# Antibody Fv designs against pantothenate synthetase

The target was pantothenate synthetase from Actinomycetes, possibly a single domain of it: MKFIVEVAFPLEPFNTYVRKGTAGAKIGEVLGAIKPEVMYFTDNGVGRGALMIVEVDSASQVPHVTEPLMLNFDASVHYRVAMAPEELQSAGLERYAAG

The starting Fv, numbered sequentially along each chain: VH: EVQLQESGPSLVKPSQTLSLTCSVTGDSVTNGSWSWIRKFPGNKLEYMGYINNRGNTGYHPSLKSRISITRDTSKNQYYLQLNSVTTEDTATYYCASVDLEVWGAGTTVTVSS VL: DIVLTQSPATLSVTPGDSVSLSCRASQSIKSQLHWYQQKSHESPRLLIKYAKTLESGIPSRFSGSGSGTDFTLSINSVETEDFGMYFCQQDYSDLDTFGGGTKLEIK

All structures and outcomes here were predicted by computer, not measured in an assay.

## CDR-H2 and the VL loops

Round 1 combined VH Y50I with VL Y50A, D94V and D96S. VH Y50 had packed against target R19 and K20, while VL Y50 hydrogen-bonded to target Y17, K26 and N72. VL D96 formed a salt bridge with target K20, and VL D94 only grazed the target. The modelled interface deteriorated sharply from the starting design, which remained the reference. No reliable pose emerged, and no single change could be blamed.

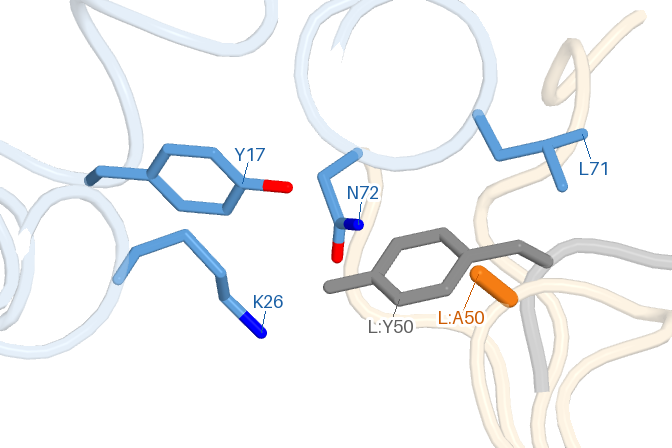
VL Y50A near target Y17, K26, L71 and N72, with the old side chain gray, the new one orange and target residues blue. Throughout, dashed lines are the polar contacts of just the one model drawn; the text follows the consensus of the predictions, so the two can differ.

Round 2 made VH Y50F and N52Q with VL D91E and S93K. VH Y50 and N52 had contacted target R19 and K20, VL S93 lay against target E12, and VL D91 made only glancing contact. The set was predicted to boost binding and became the reference. VL E91 packed on target Y17 and formed a salt bridge with K20. VH Q52 kept the backbone hydrogen bond to target R19 and now packed on G21, while VH F50 and VL K93 kept their predecessors' partners. Glutamate's extra reach may have helped, though this round could not apportion credit.

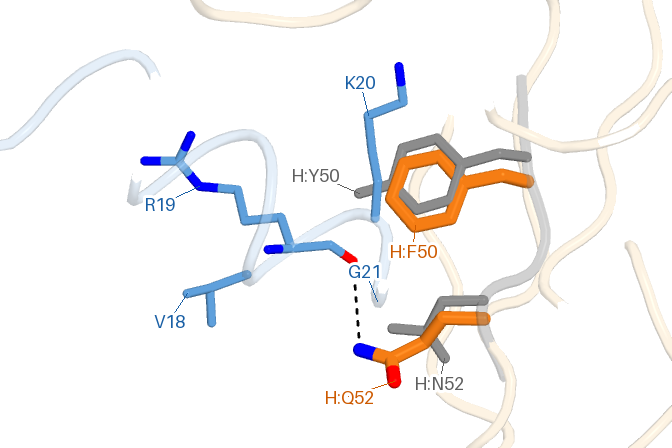
VH N52Q and Y50F near target V18, R19, K20 and G21.

## The patch around target L71

Round 3 tried VL Y50R, replacing a CDR-L2 tyrosine that hydrogen-bonded to target K26 and N72. Predicted binding was essentially unchanged, and the reference stood. Arginine still packed on target N72 but put a positive charge near K26. The contacts did not explain why this was tolerated.

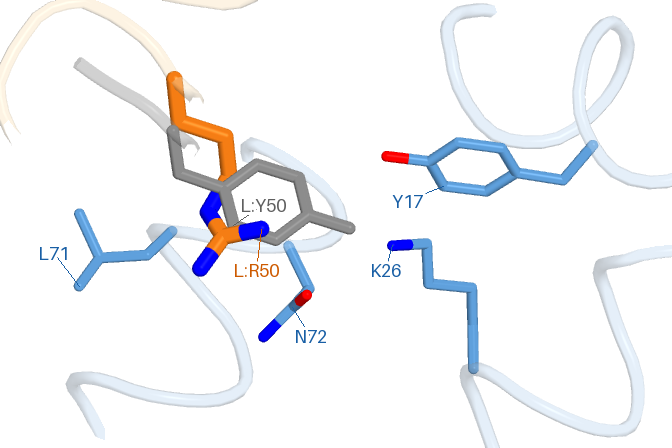
VL Y50R near target Y17, K26, L71 and N72.

In round 4, VL S31H replaced a CDR-L1 serine that scarcely reached target L71. The change was computed to be favorable and was carried forward. Histidine packed on that leucine, and VL Q32 gained a hydrogen bond to the backbone of target N72. The larger ring probably covered hydrophobic surface that serine had left open.

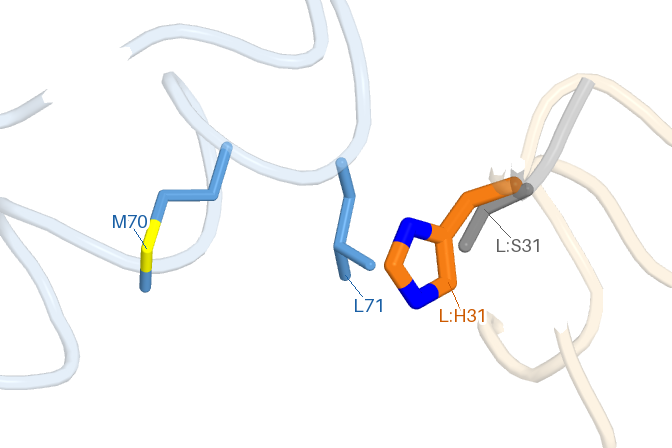
VL S31H near target M70 and L71.

## Around target R19 and K20

Round 5 made VH F50L, where phenylalanine had rested on target R19 and K20. A large loss was predicted, so the phenylalanine stayed. Leucine packed only on K20, and more distant contacts vanished, including VL K49's salt bridge with target E29. A broad, flat ring seemed better suited to lying along these long, basic side chains.

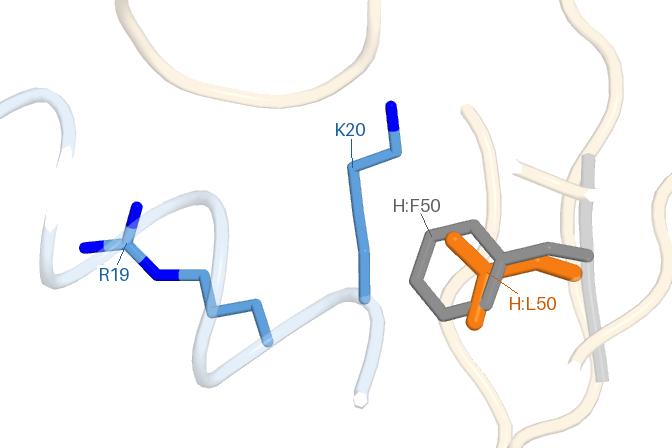
VH F50L near target R19 and K20.

Round 6 brought together VH Q52D and VL Y92W, K93D and D96Y. VH Q52 had contacted target R19 and G21. In CDR-L3, Y92 touched target E12, P13 and T16, K93 touched target E12, and D96 paired with target K20. The combination was predicted to weaken binding greatly and was dropped. No dependable pose was found. Removing an acid from target K20 and adding one beside E12 were both plausible causes.

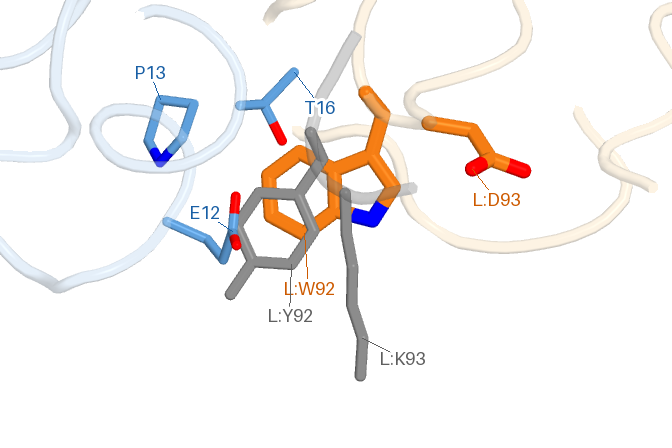
VL Y92W and K93D near target E12, P13 and T16.

Round 7 applied VL E91D to a glutamate that packed on target Y17 and formed salt bridges with K20 and K26. The modelled interface deteriorated, and glutamate was retained. Aspartate carried the same charge but hardly met the target, suggesting that it was one methylene too short.

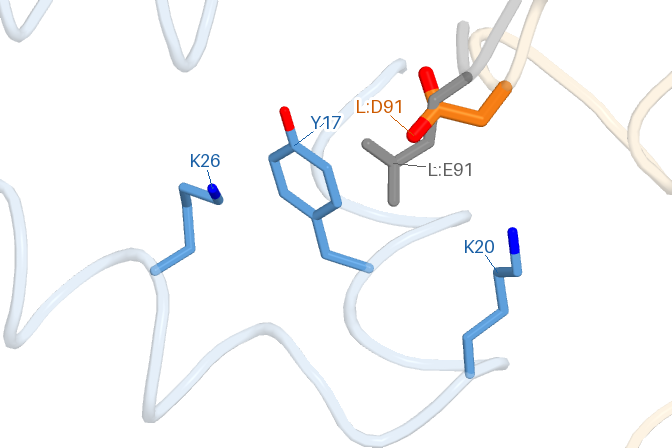
VL E91D near target Y17, K20 and K26.

With VH F50Y, round 8 added a hydroxyl to the ring lying on target R19 and K20. The prediction hardly moved, leaving the reference in place. Tyrosine kept the packing and hydrogen-bonded to the backbone of target R19, so the ring apparently mattered more than the extra bond.

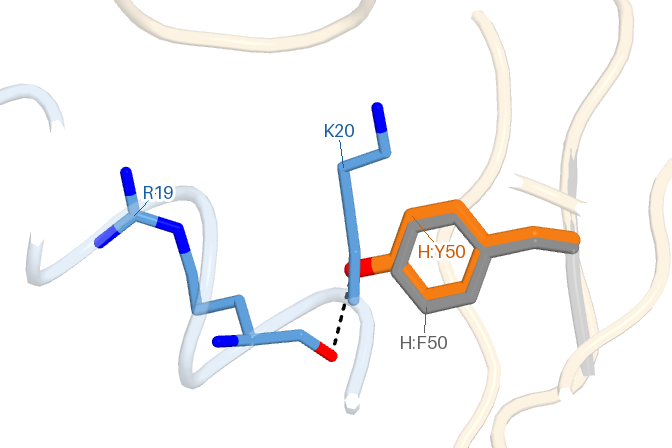
VH F50Y near target R19 and K20.

Round 9 tested VH V98A in CDR-H3, where valine packed on target K20. This was predicted to strengthen binding, and the variant became the reference. A98 hydrogen-bonded to target K20 through its backbone, and VH S33 gained packing and a hydrogen bond at target G21, although VL Y50 lost its bond to target N72. The smaller side chain may have let VH settle closer.

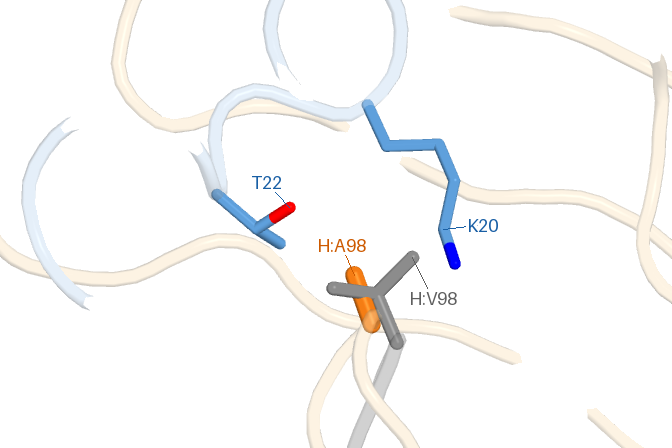
VH V98A near target K20 and T22.

## The aromatic positions and their neighbors

Round 10 made VL Y50F, removing the hydroxyl from a tyrosine that hydrogen-bonded to target K26 and packed on L71 and N72. The result was a predicted loss, and tyrosine stayed. Phenylalanine packed on the same residues without the hydrogen bond, and VL Q32 lost its bond to the backbone of target L71. Since arginine had been tolerated without bonding to K26, the position may simply have preferred a polar tip.

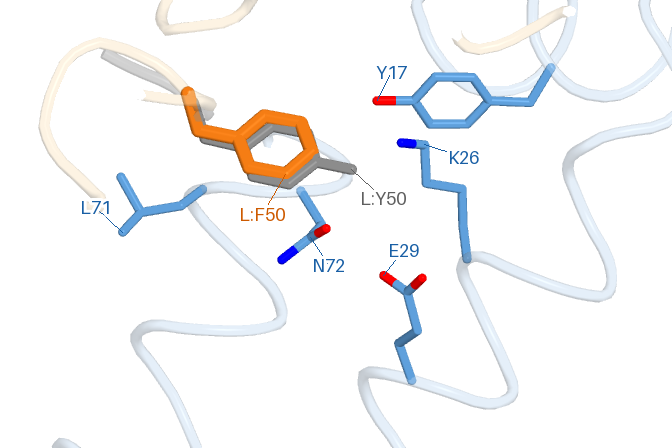
VL Y50F near target Y17, K26, E29, L71 and N72.

Round 11 joined VH F50Y to VL Y92S, K93P and D94S. VH F50 had packed on target R19 and K20, VL Y92 on target E12 and P13, and VL K93 on target E12, while VL D94 was peripheral. The set was computed to be unfavorable and was discarded. VL S92 hydrogen-bonded to target E12 and T16, but VL E91 lost its hold on target Y17 and K26. Because VH F50Y had been neutral earlier, the CDR-L3 changes were the likelier cause.

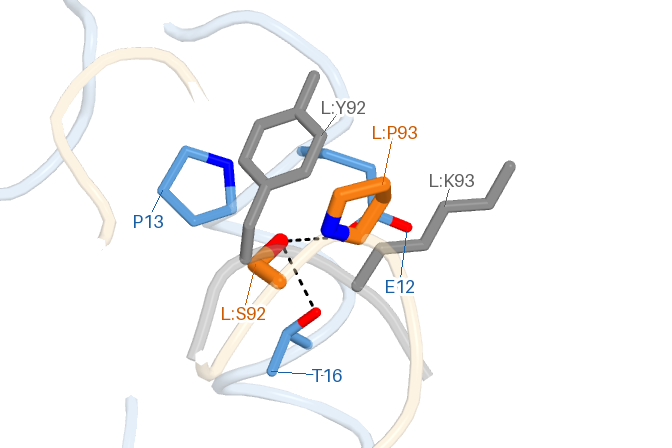
VL Y92S and K93P near target E12, P13 and T16.

Round 12 made VL Y92T alone, replacing a residue that covered target E12 and P13 and hydrogen-bonded to T16 through its backbone. It was predicted to diminish binding severely and was not kept. The backbone bond survived, but the packing disappeared, along with VL Q32's bonds to target L71 and N72. The ring probably helped seat the neighboring loops as well.

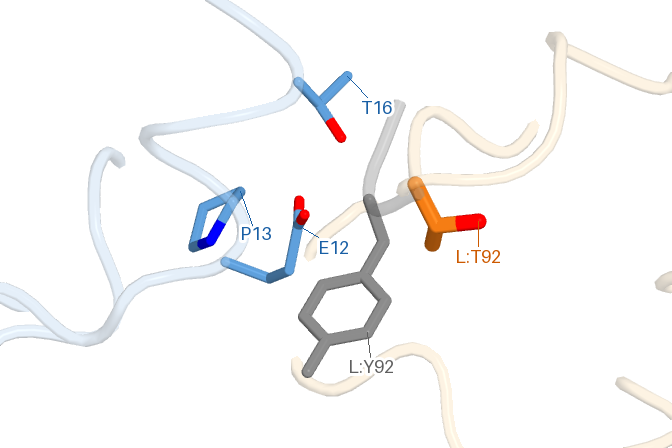
VL Y92T near target E12, P13 and T16.

Round 13 combined VH F50Y and Q52N with VL K30G and K93T. The VH residues had contacted the target's R19 to G21 stretch, VL K30 formed a salt bridge with target D74, and VL K93 lay on target E12. A loss was predicted, so the reference held. VH Y50 and N52 still engaged target R19 and K20, but VL G30 and T93 made little contact. Taking lysines away from acidic partners may have outweighed a new salt bridge between VL D94 and target R19.

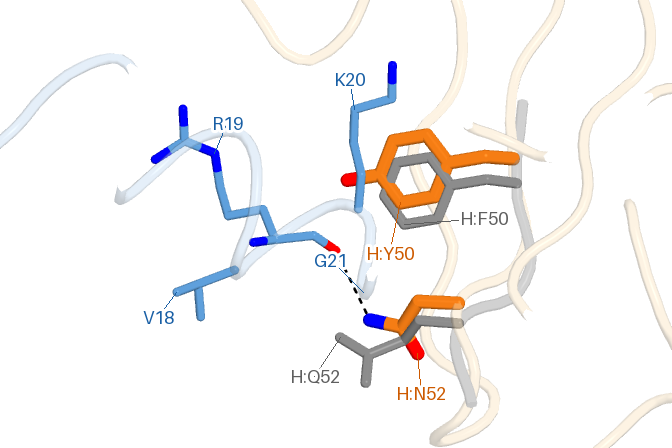
VH Q52N and F50Y near target V18, R19, K20 and G21.

Round 14 revisited VH F50Y, on the ring against target R19 and K20, now with VH A98 present. Computed binding stayed about level, and the reference was retained. The hydrogen bond to the backbone of target R19 reappeared, again with no evident benefit.

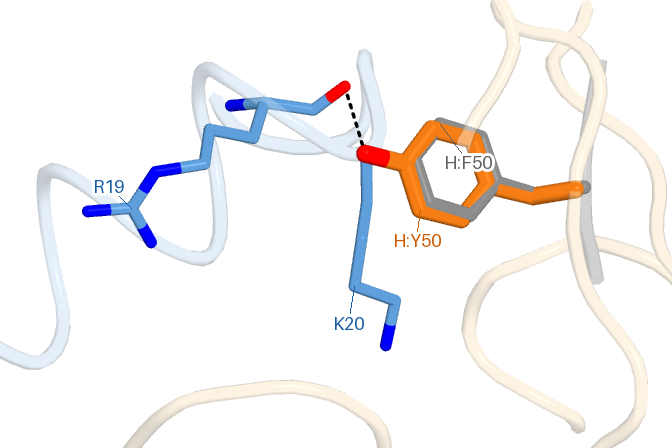
VH F50Y beside target R19 and K20.

## CDR-L3 and the surrounding loops

Round 15 introduced VH N53P and A98D with VL Y50T and E91Q. VH N53 had brushed target G21, and VH A98 bonded to target K20. VL Y50 contacted target K26, L71 and N72, and VL E91 bridged target K20 and K26. The modelled interface deteriorated greatly, and none of the changes was kept. VH D98 formed a salt bridge with target K20, but VL Q91 made only faint contact, VL T50 lacked the bond to target K26, and VH S33 lost target G21. Neutralizing VL E91 likely contributed, though it was not tested alone.

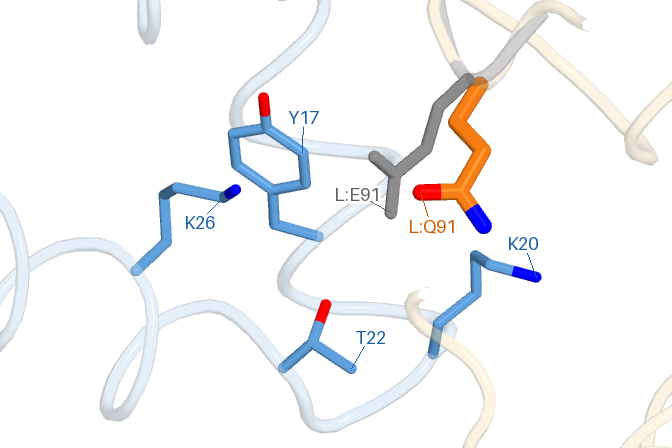
VL E91Q near target Y17, K20, T22 and K26.

Round 16 repeated VL E91D on the newer reference, where glutamate still engaged target Y17, K20 and K26. This time the predicted loss was large, and glutamate stayed. Aspartate again seemed to fall short, and a new salt bridge from VH E101 to target K26 did not compensate.

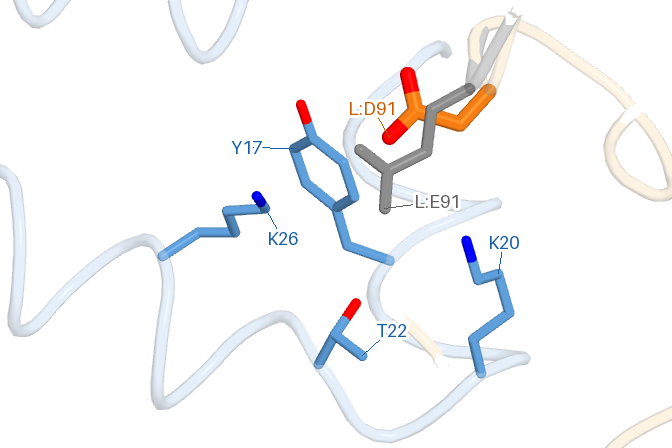
VL E91D near target Y17, K20, T22 and K26.

In round 17, VL Y92K replaced the tyrosine contacting target E12, P13 and T16. The change was computed to be highly unfavorable and was set aside. Lysine packed on target E12 and formed a salt bridge with D74, but left P13 and T16. As with threonine, losing the packing on the proline may have been costly.

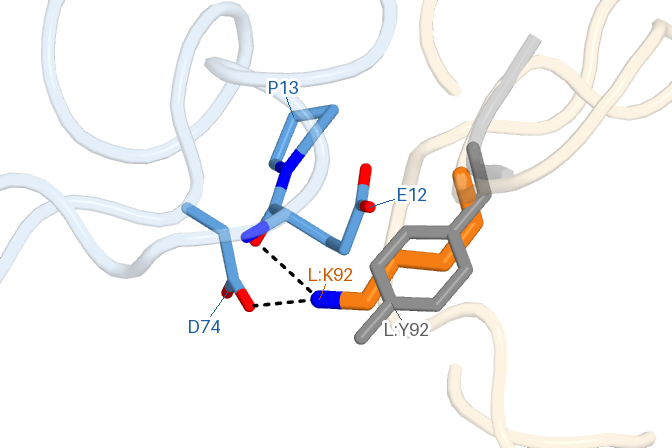
VL Y92K near target E12, P13 and D74.

Round 18 made VH F50D, Q52W and E101Y with VL Y92K. VH F50 and Q52 had engaged target R19 to G21, VH E101 sat near the like-charged target E29, and VL Y92 covered target E12 and P13. Binding was predicted to weaken drastically, and the reference stood. No credible pose formed. The set removed rings that single changes had shown to be sensitive, so any benefit of removing the charge beside target E29 could not be judged.

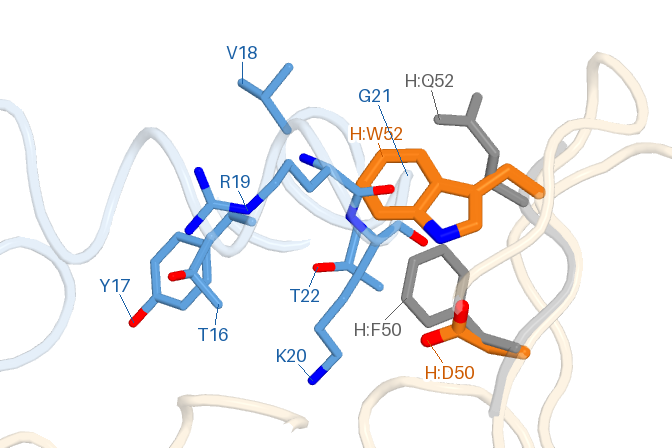
VH Q52W and F50D, overlaid on the reference pose, near target residues T16 to T22.

## The interface as a whole

The best design came from round 9 and carried VH Y50F, N52Q and V98A with VL S31H, D91E and S93K. Its interface was confidently modelled, and it was predicted to bind far more strongly than the starting Fv.

Its sequences were: VH: EVQLQESGPSLVKPSQTLSLTCSVTGDSVTNGSWSWIRKFPGNKLEYMGFIQNRGNTGYHPSLKSRISITRDTSKNQYYLQLNSVTTEDTATYYCASADLEVWGAGTTVTVSS VL: DIVLTQSPATLSVTPGDSVSLSCRASQSIKHQLHWYQQKSHESPRLLIKYAKTLESGIPSRFSGSGSGTDFTLSINSVETEDFGMYFCQQEYKDLDTFGGGTKLEIK

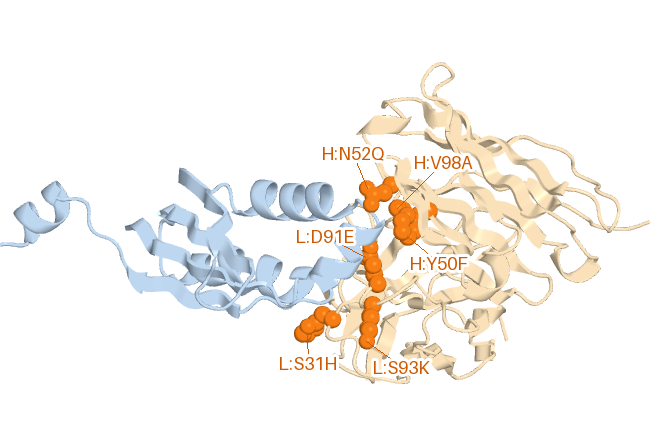
The final complex, with the target pale blue, the Fv pale orange and side chains differing from the start as orange spheres.

Around target K20, the predictions favored an acid at VL 91 long enough to reach K26 as well, phenylalanine or tyrosine at VH 50, and a small alanine at VH 98. On the VL side, they favored tyrosine at 92 over target E12 and P13, histidine at 31 against target L71, and tyrosine at 50, where arginine was also tolerated.

The best model also paired VL D96 with target K20, VL K30 with target D74 and VL K49 with target E29, and placed VH Q52 on target R19 and G21 and VL K93 on target E12. None of these was tested alone.

The predictions argued against shortening VL E91, giving up the ring at VH 50 or VL 92, and stripping the hydroxyl from VL Y50. A new hydrogen bond or salt bridge was not enough when it came at the expense of established packing.